The target was cytokinin riboside 5'-monophosphate phosphoribohydrolase from Balneolaceae.

Target sequence: MKRVCVFCGSSSGTNGTFTEETRALGKRLTEHNIELVYGGGSVGLMNVIANTVLTYGGKAHGVIPDHLMQWEVGHTNLTALHVTDSMHERKAMMAELSDAFIALPGGYGTLEELMEAITWLQLKIHKKPVILYNIDGYYDKLIDFIEHAKESGFIDGKNKTLLHSVDNLEDCMRCLGFN

Starting minibinder sequence: ESIAAIIRRRLANVTSPRQMNRVAVRLFLERNVKPAGSSSSGHGGHYVLNRARLKRFKAFQKLARAVWRQIKAEQ

Here is the predicted structure of the unmutated complex.
């Protein structure tokens, strides 16, 4: 396990626990010498995790399309900033660089990235773990909807391990293969 | 030709700060960063900036803003 892609919000949300658990994740990844791959943003939870990793002496890779570069580059200490031609190439590069995916709290962009990673795993385009970090119940209703979709026949319930839903850091790290 | 003259030429018809910043980003990438790869599948390459290049980028943005302020002041 060399690099982990984190999908997370461009805001910090209304619950201080989101920020606190994001810091704890960034610290734990760094302690295991896991490099961060993220959307390159300088605000919200993206800023929190990138700052945490860099503060603990870890490596952070930002991936950003060129048309967002004028606003997004706040971290001059990044290990690398990968500049792509489009949002589509941004997502492809984030996946290519990473050995696993973790979704933290976020909005539409985070959900879109999460669903793409799950779909690619379902279609066997990759074999990388996809982890949903359900901090303080933020994703409870999404998890409930996914179960509803399984019950309704739109998702095959026999392979529930496509998405690893966890609610604490220890279980998150266990899904990455650490004890 | 000096970098300031090149910037001035590229910004001559720019009408907004948003457009100015976007032009500056593209100019920096074109002149200061080698594409990291070529795409054999028809996909575009990408650029990779290390810490030193990120610092140069931030300095370049400041220069472009200064040049653009001069252009606007002359109008």
């Amino acid at each position: 396990m060399k690099r982990v892609c984190v999908f997370c919000g461009s805001s910090s949300g209304t619950n201080g626990t989101f920020t606190e658990e994001t810091r704890a994740l960034g610290k734990r990844l760094t302690e295991h010498n896991i490099e961060l791959v993220y959307g390159g943003g300088s605000v919200g939870l993206m800023n929190v995790i990138a700052n945490t990793v860099l503060t603990y002496g870890g490596k952070a890779h930002g991936v950003i399309p060129d048309h967002l570069m004028q606003w997004e580059v706040g971290h001059t200490n990044l290990t690398a900033l990968h500049v792509t031609d489009s949002m589509h190439e941004r997502k492809a590069m984030m996946a290519e660089l990473s050995d696993a995916f973790i979704a933290l709290p976020g909005g539409y962009g985070t959900l879109e990235e999460l669903m793409e990673a799950i779909t690619w795993l379902q279609l066997k385009i990759h074999k990388k773990p996809v982890i949903l970090y359900n901090i303080d119940g933020y994703y409870d209703k999404l998890i409930d909807f996914i179960e509803h979709a399984k019950e309704s026949g739109f998702i095959d319930g026999k392979n529930k391990t496509l998405l690893h839903s966890v609610d604490n850091l220890e279980d998150c790290m266990r899904c990455l293969g650490f004890n | 030709e000096s970098i300031a003259a090149i910037i001035r030429r590229r910004l001559a018809n720019v009408t907004s700060p948003r457009q100015m910043n976007r032009v500056a980003v593209r100019l920096f990438l074109e002149r200061n960063v080698k594409p990291a790869g070529s795409s054999s599948s028809g996909h575009g390459g990408h650029y990779v900036l290390n810490r030193a290049r990120l610092k140069r980028f931030k300095a370049f943005q400041k220069l472009a803003r200064a040049v653009w302020r001069q252009i606007k002041a002359e109008q």

All structures and effects described here were computed predictions, judged at the binding interface rather than measured.

The first mutant, p.His46Ile/p.Arg51Gln/p.Leu54Met, ranked level with the starting design, which remained the running best. The binder's Ile46 lay against target Met93, as histidine had. In its third helix, Gln51 preserved arginine's hydrogen bond to the backbone of target Asn77, while Met54 added target Leu78 to the existing contacts with Thr76 and Leu81.

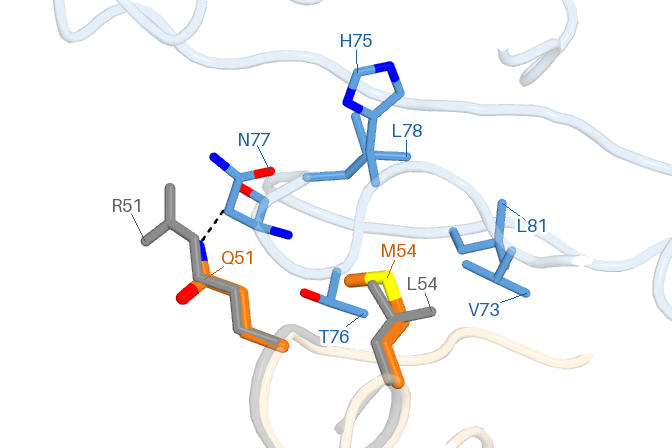
Binder edits p.Leu54Met/p.Arg51Gln near target Thr76, Asn77, Leu78 and Leu81, with old side chains gray, new ones orange and target residues blue. The close-ups each come from a single predicted structure, whose polar contacts are dashed; the text follows the consensus of the predictions, so the two can differ.

Mutant p.Arg18Leu/p.Arg26Glu/p.Leu49Gln ranked far worse and was discarded. No reliable complex emerged, so only the old contacts offered clues. Binder Arg18 had rested on target Trp71, Arg26 had grazed target Asp66, and Leu49, in the binder's strand, had formed a backbone hydrogen bond with target Leu81. Glutamate might have repelled Asp66, or glutamine might have been too polar beside Leu81.

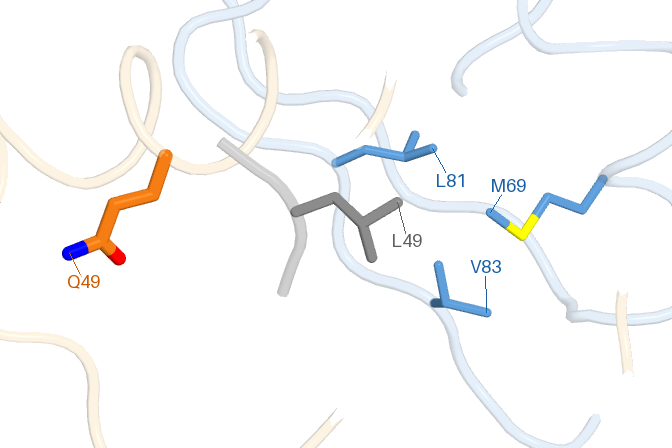
Binder edit p.Leu49Gln, overlaid on the earlier pose, with target Met69, Leu81 and Val83.

The combination p.Leu29Phe/p.His46Ile/p.Leu54Lys was predicted to be severely damaging and was dropped. Its placement on the target was uncertain. Since Ile46 had been accommodated before, suspicion fell on the bulkier ring at binder position 29, where leucine had touched target Met69, and on the charge at 54, beside target Thr76 and Leu81.

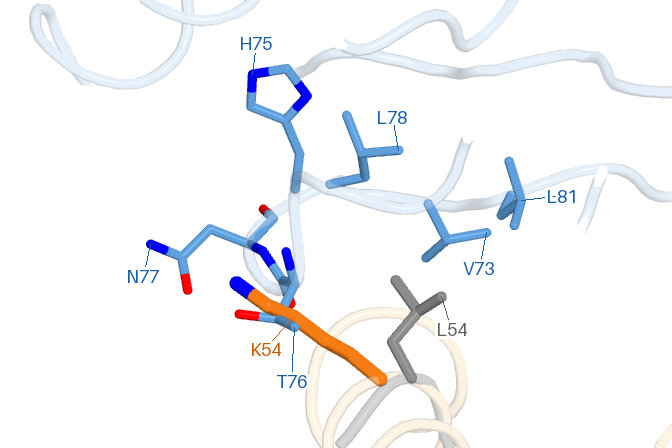
Binder edit p.Leu54Lys, superimposed on the earlier pose, with target Thr76, Leu78 and Leu81.

Mutant p.Arg51Gln/p.Arg53Gln/p.Leu54Met/p.Lys62Arg ranked better and became the running best. Binder Gln51 now hydrogen-bonded to the backbone of both Asn77 and Leu78 in the target. Met54, flexible and nonpolar, spread across target Thr76, Leu78, Ala80 and Leu81, although binder Arg18 lost its hold on target Trp71. Neither Gln53 nor Arg62 made lasting contact. The first mutant had carried Gln51 and Met54 without benefit, so that pair alone could not be credited.

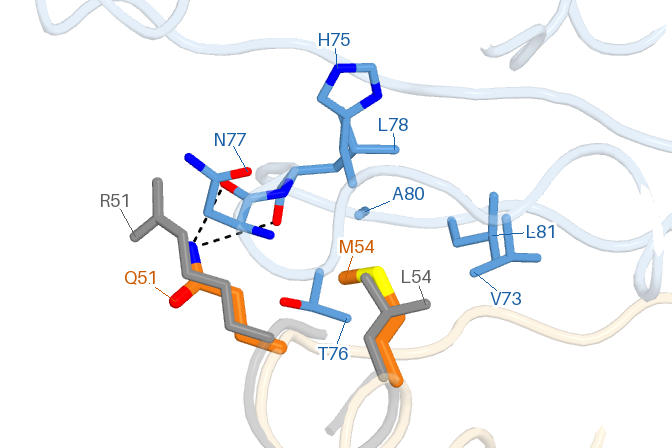
Binder edits p.Leu54Met/p.Arg51Gln with target Thr76, Asn77, Leu78, Ala80 and Leu81.

With p.Gly44Ser/p.Tyr47Thr/p.Leu49Pro/p.Phe57His, the design ranked much worse, and the edits were abandoned. The complex could not be modelled with confidence. Binder Tyr47 and Leu49 had paired through their backbones with target Val83 and Leu81, and proline, lacking an amide hydrogen, could have disrupted that pairing. Histidine also brought polarity to where binder Phe57 had covered target Met69 and Val73.

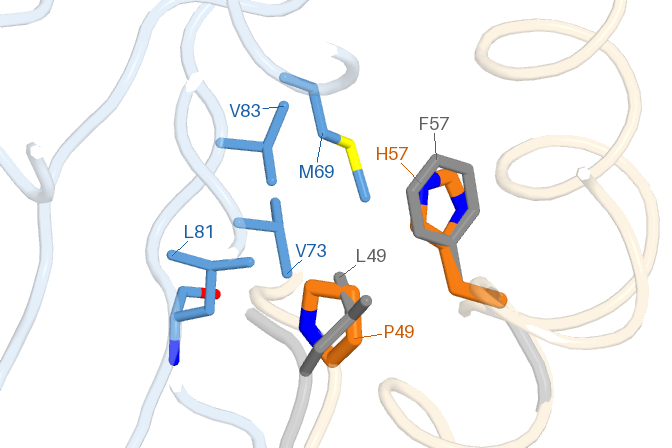
Binder edits p.Leu49Pro/p.Phe57His, placed on the earlier pose, with target Met69, Val73, Leu81 and Val83.

The edits p.Gly42Ala/p.Lys55Gln/p.Gln61Ile were predicted to be tolerated but brought no gain and were not kept. Binder Gln55 leaned on target Thr76 just as lysine had, suggesting that this contact needed no charge. Ile61 gave up a faint contact with target Gln70, Ala42 stayed clear of the target, and binder Lys58 lost its hydrogen bond to the backbone of target Val73.

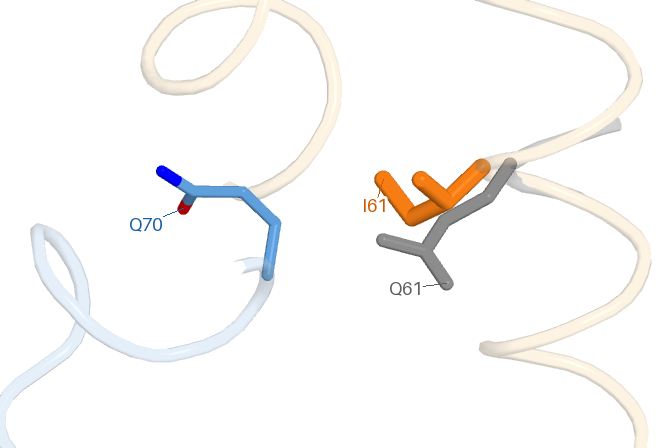
Binder edit p.Gln61Ile with target Gln70.

Mutant p.Arg18Leu/p.His43Val/p.Gln51Ile/p.Met54Leu was expected to hurt, and the running best stood. Binder Ile51 still touched target Asn77, but its hydrocarbon side chain could not form glutamine's hydrogen bonds. Leu54 no longer reached target Leu78 or Ala80. These losses plausibly outweighed the new contact between binder Leu18 and target Trp71, while Val43 gave up only marginal contacts.

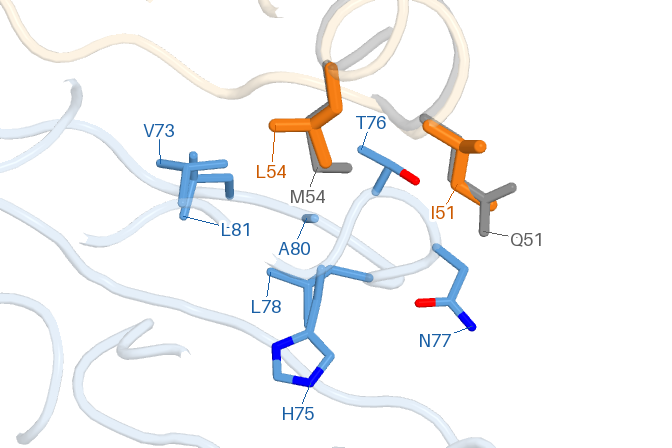
Binder edits p.Met54Leu/p.Gln51Ile with target Thr76, Asn77, Leu78, Ala80 and Leu81.

For p.His43Phe/p.Phe57Ile/p.Lys58Tyr/p.Arg65Lys, the ranking was essentially unchanged, and nothing was carried forward. Binder Ile57 kept target Met69 but lost Val73. Tyr58 traded lysine's backbone hydrogen bond for packing against target Met69 and Gly74, while retaining Thr76, so gains and losses may have cancelled. Binder positions 43 and 65 stayed peripheral.

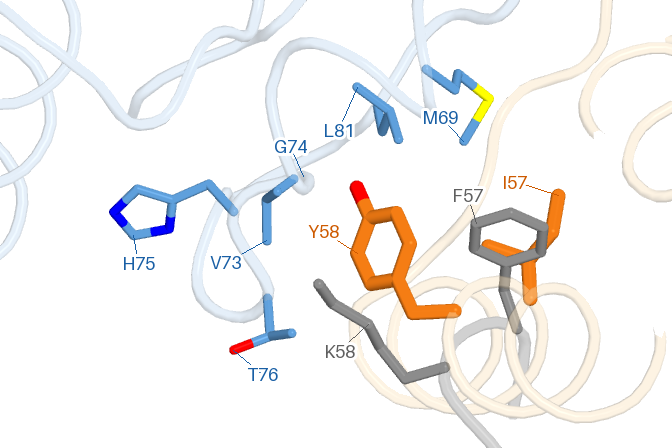
Binder edits p.Lys58Tyr/p.Phe57Ile with target Met69, Val73, Gly74 and Thr76.

Mutant p.Met20Gly/p.Lys55Arg/p.Gln61Met was predicted to be advantageous and took over as the running best. Where binder Gln61 had only brushed target Gln70, methionine settled against target Trp71 and Val73, a nonpolar surface that the shorter, branched isoleucine had not engaged. Binder Asn21 and Ala24 also met Trp71, perhaps because Gly20 left more room. Arg55 kept the contact with target Thr76, and binder Lys58 lost its backbone hydrogen bond. Better enclosure of Trp71 was a plausible explanation, although no edit was tested alone.

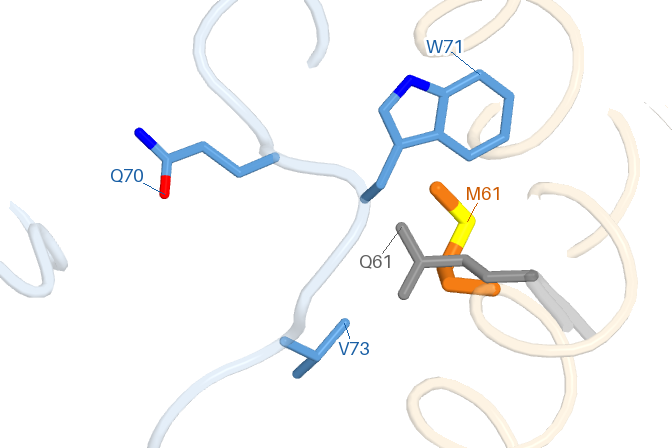
Binder edit p.Gln61Met with target Gln70, Trp71 and Val73.

The single edit p.Asn13Asp was predicted to be neutral and was not retained. This binder loop position made no persistent contact with the target as either amide or acid.

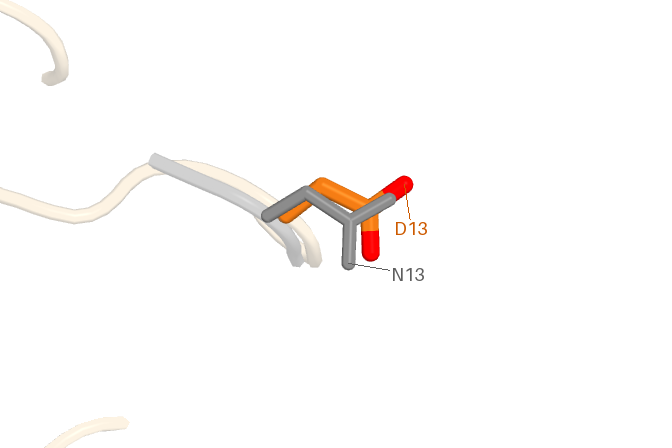
Binder edit p.Asn13Asp, with no target residue close enough to be drawn.

Mutant p.Tyr47His/p.Val48Arg/p.Arg65Glu ranked about the same, leaving the running best in place. Binder His47 maintained the hydrogen bond to target Val83, as suited an interaction between backbones. Arg48 added target Ala80 to valine's contact with His82, and Glu65 lay on target Trp71 as arginine had. Binder Lys58 gained a salt bridge to target Glu72 and recovered its backbone hydrogen bond, yet the extra contacts brought no net benefit.

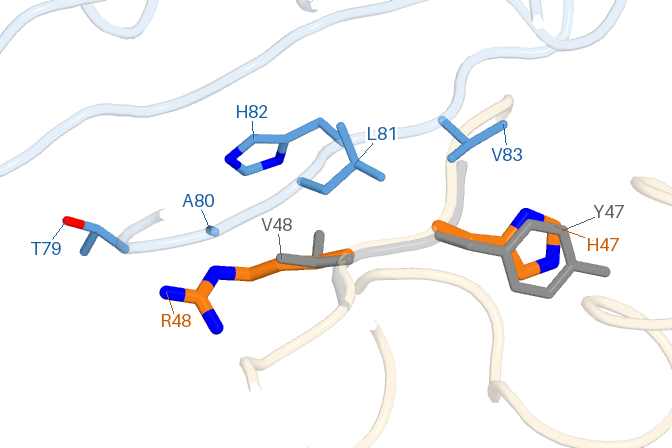
Binder edits p.Val48Arg/p.Tyr47His with target Ala80, Leu81, His82 and Val83.

On its own, p.Phe57Leu was expected to help, and this mutant became the running best. In the binder's third helix, leucine kept target Val73 but released Met69. Elsewhere, binder Asn21 gained a hydrogen bond to target Trp71, Arg26 met target Asp66, and Lys58 formed a salt bridge with target Glu72, while binder Ala24 and Val25 lost contacts. The smaller side chain may have let the helices settle differently against the target's loop.

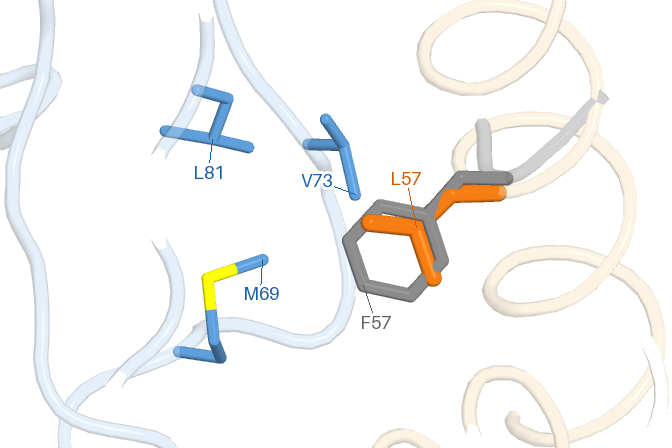
Binder edit p.Phe57Leu with target Met69, Val73 and Leu81.

Tested alone, p.His46Ile ranked no differently and was left out. Both side chains lay against target Met93, suggesting that this binder loop position did not depend on histidine's polar ring.

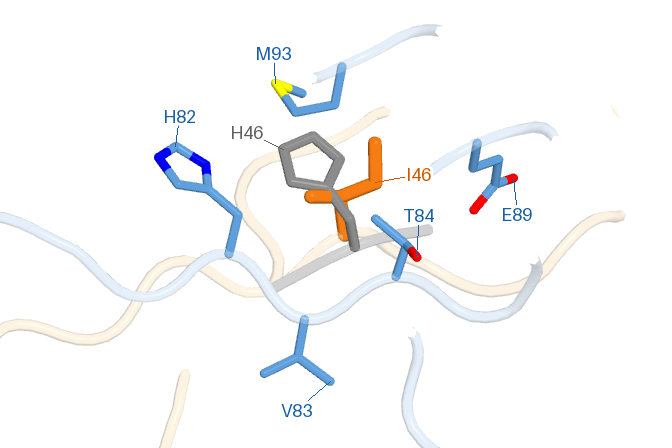
Binder edit p.His46Ile with target His82, Val83, Glu89 and Met93.

Mutant p.Tyr47Gln/p.Arg55Ile/p.Leu57Lys ranked far below the running best and was set aside. It yielded no dependable binding arrangement. Lysine placed a charge where binder Leu57 had touched the nonpolar target Val73, a plausible liability. However, the edits at binder position 47, paired with target Val83, and at 55, against target Thr76, could also have contributed.

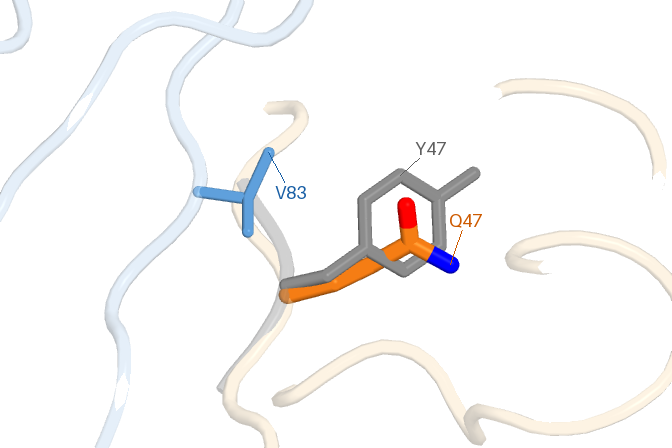
Binder edit p.Tyr47Gln, overlaid on the earlier pose, with target Val83.

The set p.Arg18Tyr/p.Ala24Leu/p.Leu49Phe/p.Met61Lys was expected to hurt badly and was not adopted. Its position on the target remained unresolved. Binder Lys61 replaced the methionine lying on target Trp71 and Val73, while Leu24 added bulk near Trp71. Phe49 might have crowded the strand pairing at target Leu81, and Tyr18 replaced an arginine that had only skimmed the target. No single cause could be identified.

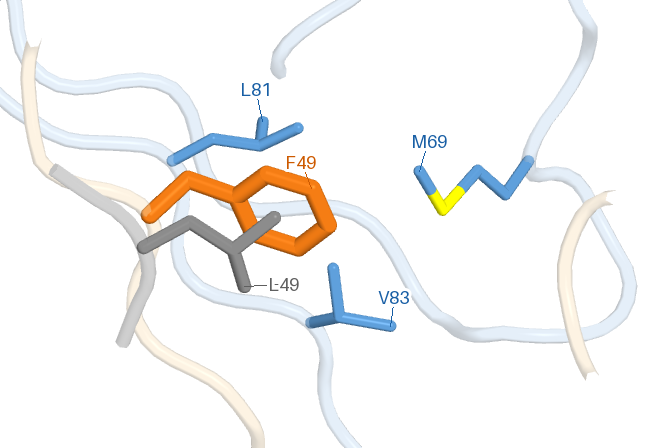
Binder edit p.Leu49Phe, superimposed on the earlier pose, with target Met69, Leu81 and Val83.

The charge reversal p.Lys34Glu was predicted to be tolerated, with no advantage, and was not kept. Neither side chain in this binder loop engaged the target steadily.

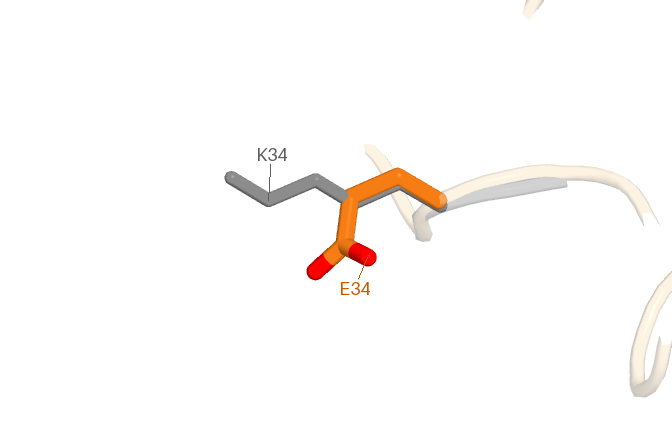
Binder edit p.Lys34Glu, with no target residue near enough to be shown.

The best design overall carried p.Met20Gly/p.Arg51Gln/p.Arg53Gln/p.Leu54Met/p.Lys55Arg/p.Phe57Leu/p.Gln61Met/p.Lys62Arg. It ranked far better than the start, with a confidently predicted interface.

Final sequence: ESIAAIIRRRLANVTSPRQGNRVAVRLFLERNVKPAGSSSSGHGGHYVLNQAQMRRLKAFMRLARAVWRQIKAEQ

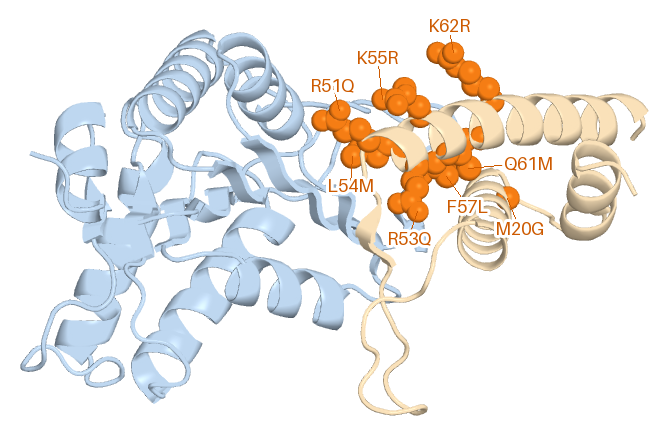
The whole final complex, with the target pale blue, the binder pale orange and side chains differing from the start as orange spheres.

The predictions favored a binder whose strand paired with target Leu81 and Val83 through positions 49 and 47, and whose helices gripped the target's loop from Met69 to Leu78. The preferred binder had a hydrogen-bonding glutamine at 51 for the backbone of target Asn77 and Leu78, and a flexible, nonpolar methionine at 54 for target Thr76, Leu78, Ala80 and Leu81. Leucine at 57, the only edit shown to help in isolation, covered target Val73, while methionine at 61 and asparagine at 21 engaged target Trp71. Positive side chains complemented the target's acids, with binder Arg22 and Arg26 at Asp66, and Lys58 and Arg62 at Glu72.

Binder positions 13, 34 and 46 accepted the replacements tried. The predictions argued against lysine at the nonpolar positions 54, 57 and 61, against losing the hydrogen bonds at 51, and against replacing Leu49 with glutamine, proline or phenylalanine, although each of these warnings came from mutants carrying several edits.